Client: This site on Protection of telomeres protein 1c (POT1C), from Arabidopsis thaliana, mixes arginines and lysines with aromatic rings. How does an antibody Fv accommodate both positive charge and greasy surface?

The target is: MAKKRDSPKLIKIKDAIKLINQEVSLIGIVLEQREPKQCRNNDWICTLRIIDDTYPSPGLTVNVYSRTLEQLPQIKNHDDMILFTRIKMQTFDSGKRVNAACSRWVSSFALFEGEDLILHADEDTSAVFVWDGTDAPPASILAK

The starting design is: VH: QLQLQESGPGLVKPSETLSLTCTVSGDSISSSSYYWGWIRQPPGKGLEWIGEIYHSGSTDYNPSLKSRVTISVDTSKNQFSLKLSSVTAADTAVYYCARETRFDEWAGDYWFDYWGQGTLVTVSS VL: SYVLTQPPSVSVAPGQTARITCGGNNIGYKSVHWYQQPPGQAPVVVVYYKEERPSGIPERFSGSNSGNTATLTISRVEAGDEAVYYCQVWDSSSDHYVFGGGTKLTVL

Modelled complex:
Amino acid sequence: MAKKRDSPKLIKIKDAIKLINQEVSLIGIVLEQREPKQCRNNDWICTLRIIDDTYPSPGLTVNVYSRTLEQLPQIKNHDDMILFTRIKMQTFDSGKRVNAACSRWVSSFALFEGEDLILHADEDTSAVFVWDGTDAPPASILAK
Amino acid sequence: QLQLQESGPGLVKPSETLSLTCTVSGDSISSSSYYWGWIRQPPGKGLEWIGEIYHSGSTDYNPSLKSRVTISVDTSKNQFSLKLSSVTAADTAVYYCARETRFDEWAGDYWFDYWGQGTLVTVSS
Amino acid sequence: SYVLTQPPSVSVAPGQTARITCGGNNIGYKSVHWYQQPPGQAPVVVVYYKEERPSGIPERFSGSNSGNTATLTISRVEAGDEAVYYCQVWDSSSDHYVFGGGTKLTVL
């Protein structure tokens, strides 16, 4: 019983967009990253658009905040995957759009190439997330 | 529907204090999502930011005006106000109040998404 | 303090593309906001955060930043686009908002 839930439950983007004003954890393929900007308070922001198998269009916009430019996600490939932990879902544009915020205080992210987690999670990590057969994050992410 | 309306005297004598009030309707000035700003525009010229206030009373002012500017908020009346002391003819302008918004509670940037119609204040003897 | 430089005027024919520039040191890293001010009216934000559009602003309005130049692009220009356009950034060295001098767009 010493090993247990170290990671939040991942949900699919289609379900996340219904959970307004709630913190969620999810994984997606980075479809787009906009150029980073320095904000008025000297924090840095970049804007990602991510997808998964349940929400391939238009994708979910995630605003990622950091103290320095180097701490922003460094997306290198079209097929890079990102795990977000405790990002906040919200409406924007008079309620017409849903986006998410990855704060530098509450949230976190991890970049990786996908792996099938089903093989790694079925024995050890019953309190952890299970993927539906798509390319899933490495088992090391689930150990969190 | 959000509306912002400037009010106050349209004529102010030199050396006196310009005083304006912005009445906010259709939304609460107490929202943590917004700052409330004043911008002015001399006739035929560009826009100049004066300053802004958060509903808690926290302010930021344009350094060029800071020694003469006070912005205040009255949440019970859903209003915020501008006082500019020791005015001269150079302070003749259309004065706008405006709401600043942001993406989310973590965002470090804002933009002015709603503006009042503006009120001309003339400084003349 | 931080200086934003805009051309005083730009003229385009209806249906063509207008490009309104806003020059500033390292503006490519800044959040740039663009406001449209029709004659005798209050400003209206048309682009914020460099490239985002508010609800109700047509897709033919777009923004971009690179290096020392921010650009507001208006494709398929219409007579109703005649206005003065202002860029805006935050000057972190002296902690205030700076507006450009404004660019008057004329549709011939």

Consultant: We can compare each variant with the reference, meaning the best design so far. All structures and binding changes here come from a computational model, not from measurement. Numbering runs sequentially along each chain.

Client: Heavy-chain Trp111 rests against target Phe92. Is W111R worth pursuing for binding?

Consultant: No, it is predicted to bind far worse. No reliable pose emerges, but the substitution probably costs aromatic packing while bringing positive charge to a basic site.

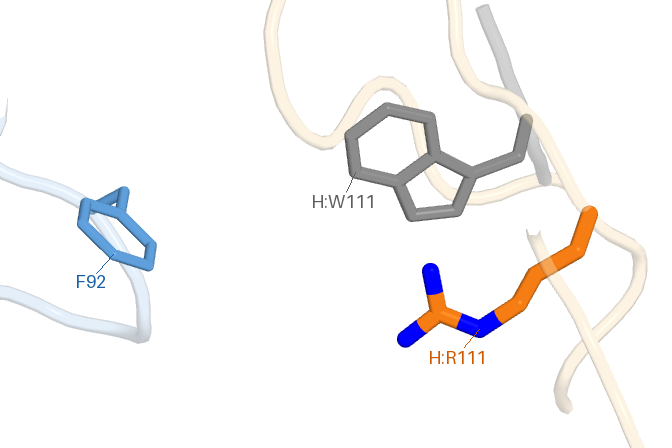
Heavy-chain W111R is shown with the old side chain in gray, the new one in orange and target Phe92 in blue. These views use one predicted model apiece and draw its polar contacts as dashes; the text follows the consensus of the predictions, so the two can differ.

Client: Light-chain Tyr97 hydrogen-bonds to target Arg40. Could Y97W give a tighter hold?

Consultant: No, the predicted hold is looser, and the binder's placement is uncertain. Tryptophan is bulkier and lacks tyrosine's hydroxyl, so it probably cannot preserve that bond.

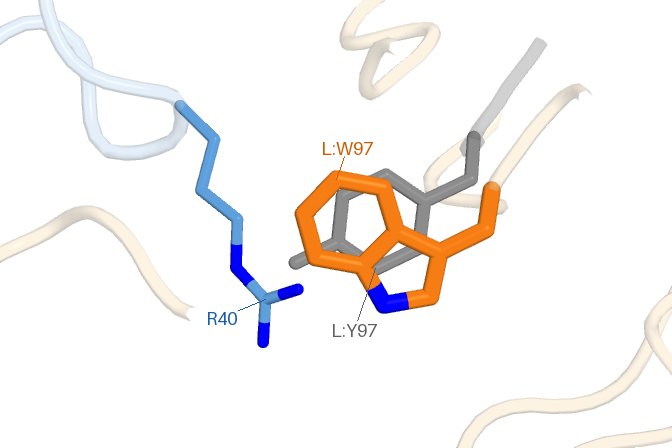
Light-chain Y97W is shown with target Arg40.

Client: Light-chain Glu52 forms salt bridges with target Arg34 and Arg97. Is E52N a stronger binder, a weaker one, or no change?

Consultant: A weaker binder, as modelled. Asparagine loses those bridges and only grazes target Lys37. Some heavy-chain contacts also shift, but the missing negative charge is the likely cause.

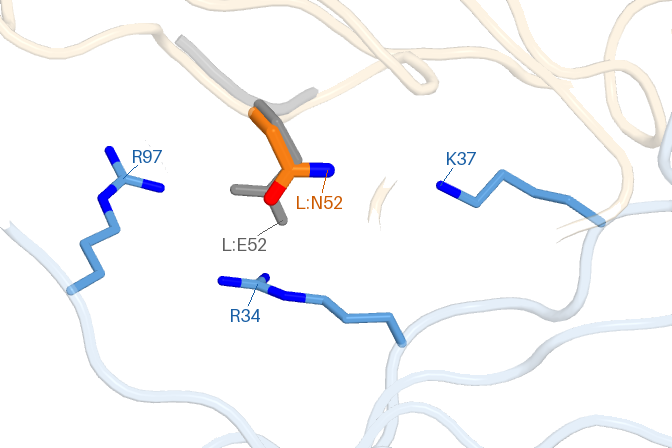
Light-chain E52N is shown with target Arg34, Lys37 and Arg97.

Client: Does light-chain E52D, replacing that same bridging glutamate, outperform the reference?

Consultant: Yes, it is predicted to, and it becomes the reference. Aspartate keeps the bridge to target Arg34, while target Arg97 now hydrogen-bonds to light-chain Tyr48. Since the similarly sized asparagine fares worse, charge seems essential to the gain, and the shorter acid may simply fit better.

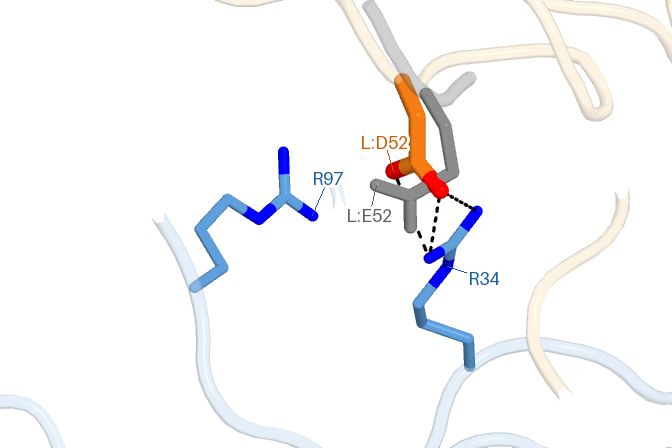
Light-chain E52D is shown with target Arg34 and Arg97.

Client: Light-chain Ser55 hydrogen-bonds to target Asp93, and light-chain Tyr97 to target Arg40. Should S55R with Y97D leave me worried or hopeful?

Consultant: Worried: predicted binding is far worse, with no trustworthy pose. Neither substitution can be blamed alone. Aspartate may be too short to reach Arg40 as tyrosine does, and arginine may crowd the loop around Asp93.

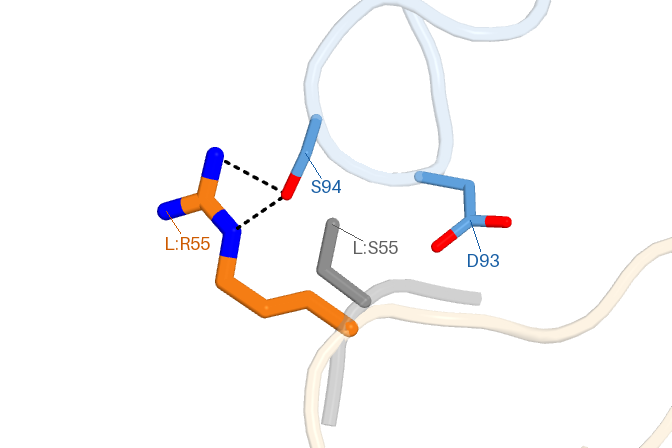
Light-chain S55R is shown with target Asp93 and Ser94, the old binder overlaid on the new pose.

Client: Heavy-chain Arg102 only brushes target Phe92. Is R102S worth pursuing?

Consultant: No, it is expected to bind worse. Serine makes similarly faint contact, but heavy-chain Glu100 loses its bridge to target Arg40, and heavy-chain Asp109 lets go of target Cys39 and the Arg40 backbone. Despite gains elsewhere, the substitution may unsettle CDR-H3, the loop carrying these binder residues.

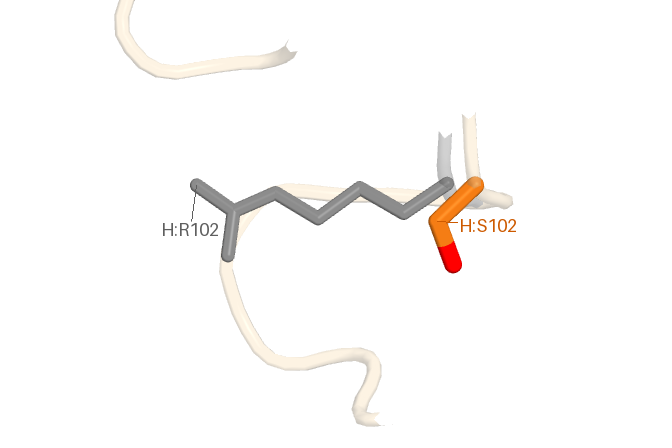
Heavy-chain R102S is shown, with no target residue near enough to draw.

Client: Heavy-chain Asp60 forms a salt bridge with target Arg40. Could D60Y, together with R102T at that lightly touching heavy-chain position, tighten the hold?

Consultant: Yes, the computed hold is tighter, and both are carried forward. Tyr60 only skims Arg40, and Thr102 hardly meets target Phe92. Elsewhere, heavy-chain Phe103 gains packing against target Ile45 and a backbone hydrogen bond to target Asn99, and light-chain Tyr49 settles against target Arg34, though some other contacts lapse. The benefit looks indirect, and I cannot assign it to either substitution.

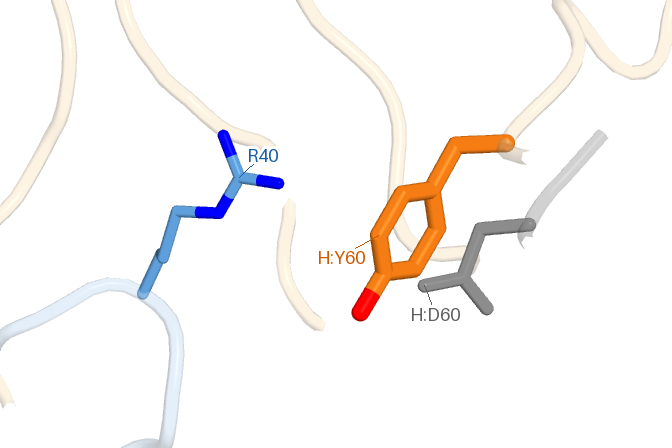
Heavy-chain D60Y is shown with target Arg40.

Client: Heavy-chain Glu52 forms a salt bridge with target Arg40, which heavy-chain Tyr60 skims. Does E52A with Y60D outperform the reference?

Consultant: No, it is predicted to underperform badly, and no dependable pose is found. Losing the glutamate's bridge is a plausible cause, although the pair does not isolate it. Restoring an acid at position 60 apparently cannot compensate.

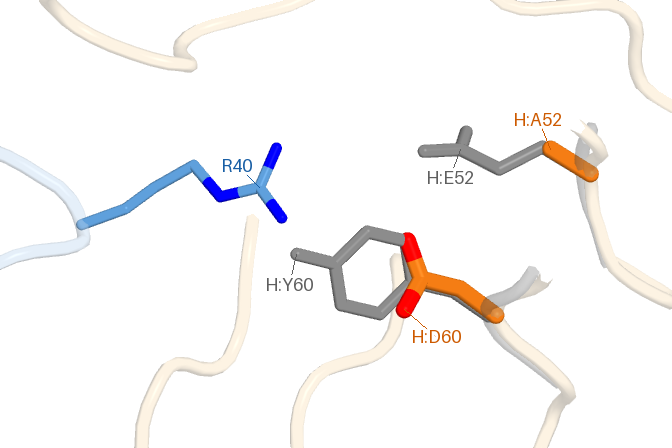
Heavy-chain E52A and Y60D are shown with target Arg40, the old binder overlaid on the new pose.

Client: Light-chain Trp90 lies against target Arg40 and hydrogen-bonds to its backbone. Where does W90D fall: stronger, weaker or unchanged?

Consultant: Much weaker in the prediction, with no clear binding arrangement. An acid might seem a natural partner for arginine, but aspartate offers neither the broad ring nor its hydrogen-bond donor, which probably matter more here.

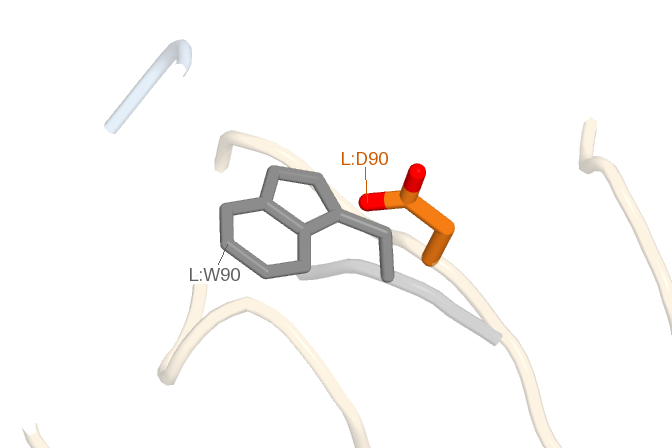
Light-chain W90D is shown with the old binder overlaid on the new pose and no target residue near enough to draw.

Client: Heavy-chain Tyr60 and light-chain Lys30 make glancing contact with target Arg40 and Lys37, respectively. Should Y60D with K30E worry or encourage me?

Consultant: It should worry you, as binding is predicted to worsen. Asp60 finds no steady partner, and Glu30 still scarcely reaches Lys37. Heavy-chain Glu52 and Glu100 lose their bridges to Arg40, which may outweigh new contacts by heavy-chain Trp106. The effects of the two substitutions cannot be separated.

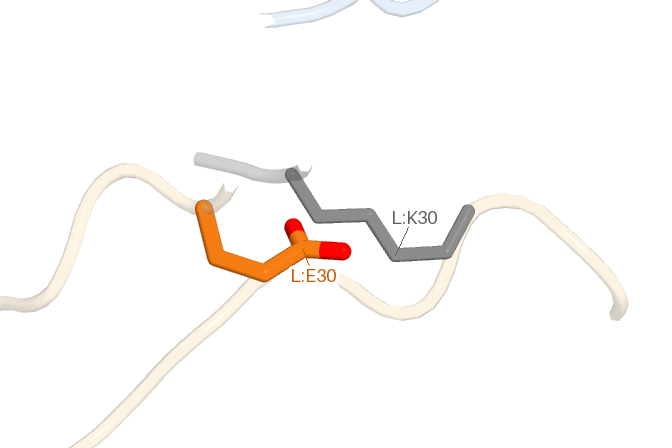
Light-chain K30E is shown, with no target residue near enough to draw.

Client: Light-chain Lys50 lies against target Lys37. Is K50S worth pursuing?

Consultant: Yes, it is predicted to bind far better and becomes the reference. Serine hardly contacts Lys37, so the gain probably comes from relieving repulsion between positive charges. Heavy-chain Trp106 also gains packing against target Tyr65 and Trp105, while heavy-chain Asp109 and light-chain Tyr49 give up some contacts.

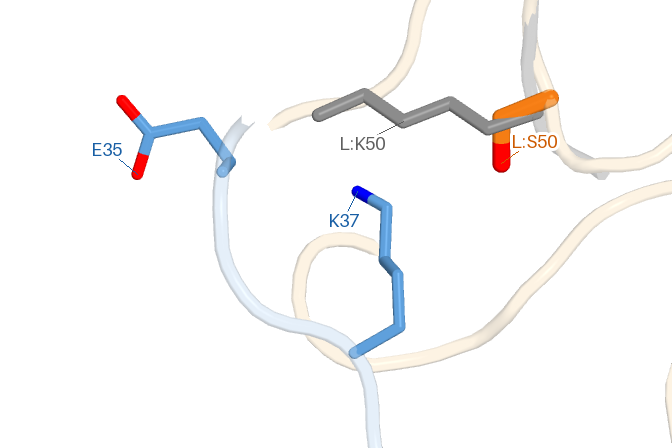
Light-chain K50S is shown with target Glu35 and Lys37.

Client: Heavy-chain Asp104 hydrogen-bonds to target Asn63, Tyr65 and Gln90, and also nestles against the latter two. Could D104N give a tighter hold?

Consultant: No, the modelled hold stays similar, so the reference keeps aspartate. Asparagine retains the bonds to Tyr65 and Gln90 while neighbouring contacts rearrange. These partners are uncharged, which may explain why hydrogen bonding seems to matter more than charge.

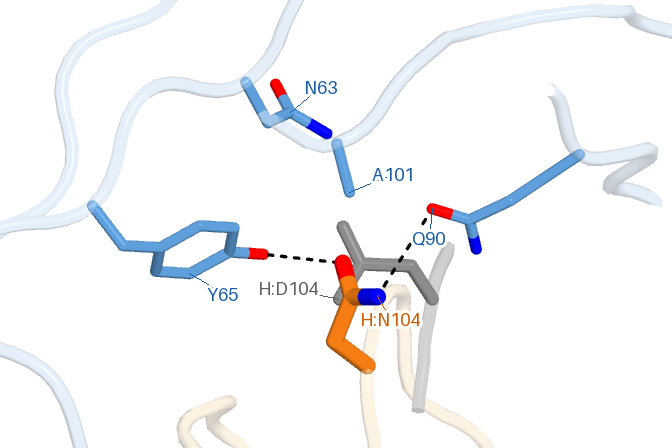
Heavy-chain D104N is shown with target Asn63, Tyr65, Gln90 and Ala101.

Client: Light-chain Trp90 still has its packing and hydrogen bond with target Arg40. Is W90Y stronger, weaker or unchanged?

Consultant: Weaker, by prediction. Tyrosine still lies against Arg40 but loses the bond to its backbone, and heavy-chain Trp106 slips off target Tyr65 and Trp105. A ring seems to do part of the job, with tryptophan's shape and donor supplying the rest.

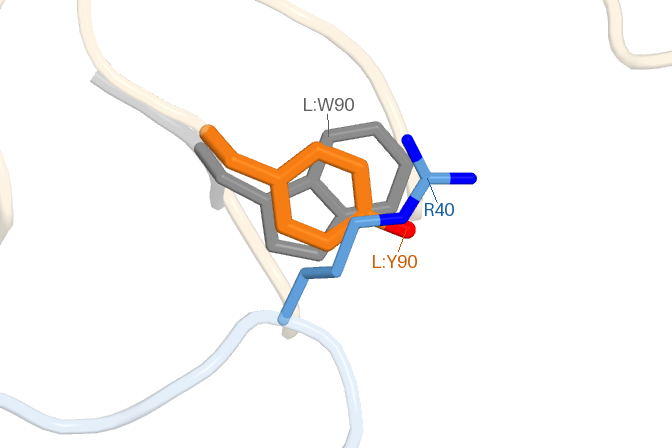
Light-chain W90Y is shown with target Arg40.

Client: Light-chain Tyr49 leans on target Arg34, makes a backbone hydrogen bond with it, and also bonds to target Thr47. Does Y49Q outperform the reference?

Consultant: No, it is computed to underperform. Glutamine retains only a faint touch on Arg34, and contacts shift elsewhere. The rigid ring probably supports the arginine while positioning a hydroxyl for Thr47, which a flexible amide would struggle to copy.

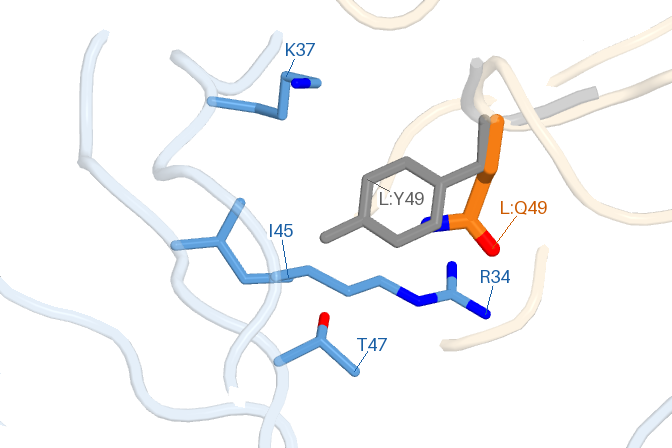
Light-chain Y49Q is shown with target Arg34, Lys37, Ile45 and Thr47.

Client: Which design ranks best overall?

Consultant: The one carrying heavy-chain D60Y and R102T with light-chain K50S and E52D. Its predicted binding is far better than the starting design's, and its interface is modelled with confidence.

Its sequence is: VH: QLQLQESGPGLVKPSETLSLTCTVSGDSISSSSYYWGWIRQPPGKGLEWIGEIYHSGSTYYNPSLKSRVTISVDTSKNQFSLKLSSVTAADTAVYYCARETTFDEWAGDYWFDYWGQGTLVTVSS VL: SYVLTQPPSVSVAPGQTARITCGGNNIGYKSVHWYQQPPGQAPVVVVYYSEDRPSGIPERFSGSNSGNTATLTISRVEAGDEAVYYCQVWDSSSDHYVFGGGTKLTVL

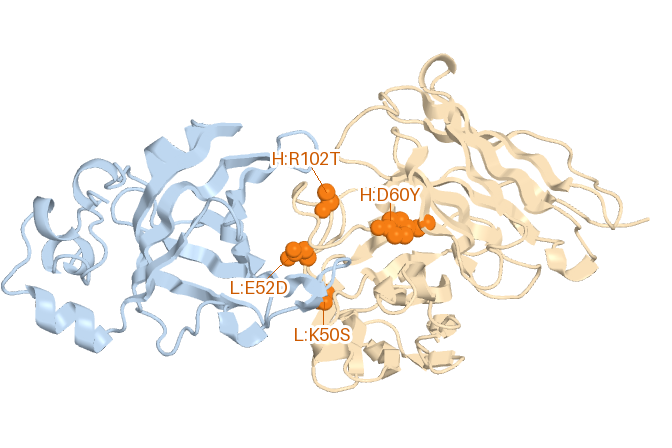
The whole final complex is shown with the target in pale blue, the binder in pale orange and side chains that differ from the start as orange spheres.

Client: So what does this target want from a binder?

Consultant: Around target Arg40, the predictions favor tryptophan at light-chain 90, tyrosine at light-chain 97 and probably the acid at heavy-chain 52. Around target Arg34, they favor tyrosine at light-chain 49 and an acid, preferably aspartate, at light-chain 52. Beside target Lys37, small, neutral serine suits light-chain 50.

On the heavy chain, Phe103 and Trp106 cover the target's aromatic patch, tryptophan is preferred to arginine at 111, and position 104 accepts either aspartate or asparagine for hydrogen bonding. Tyr60 and Thr102 are favored as a pair.

The predictions argue against placing positive charge against target Lys37, neutralizing the acids that bridge to arginines, or trading a well-placed aromatic ring for an acid merely because the site is basic.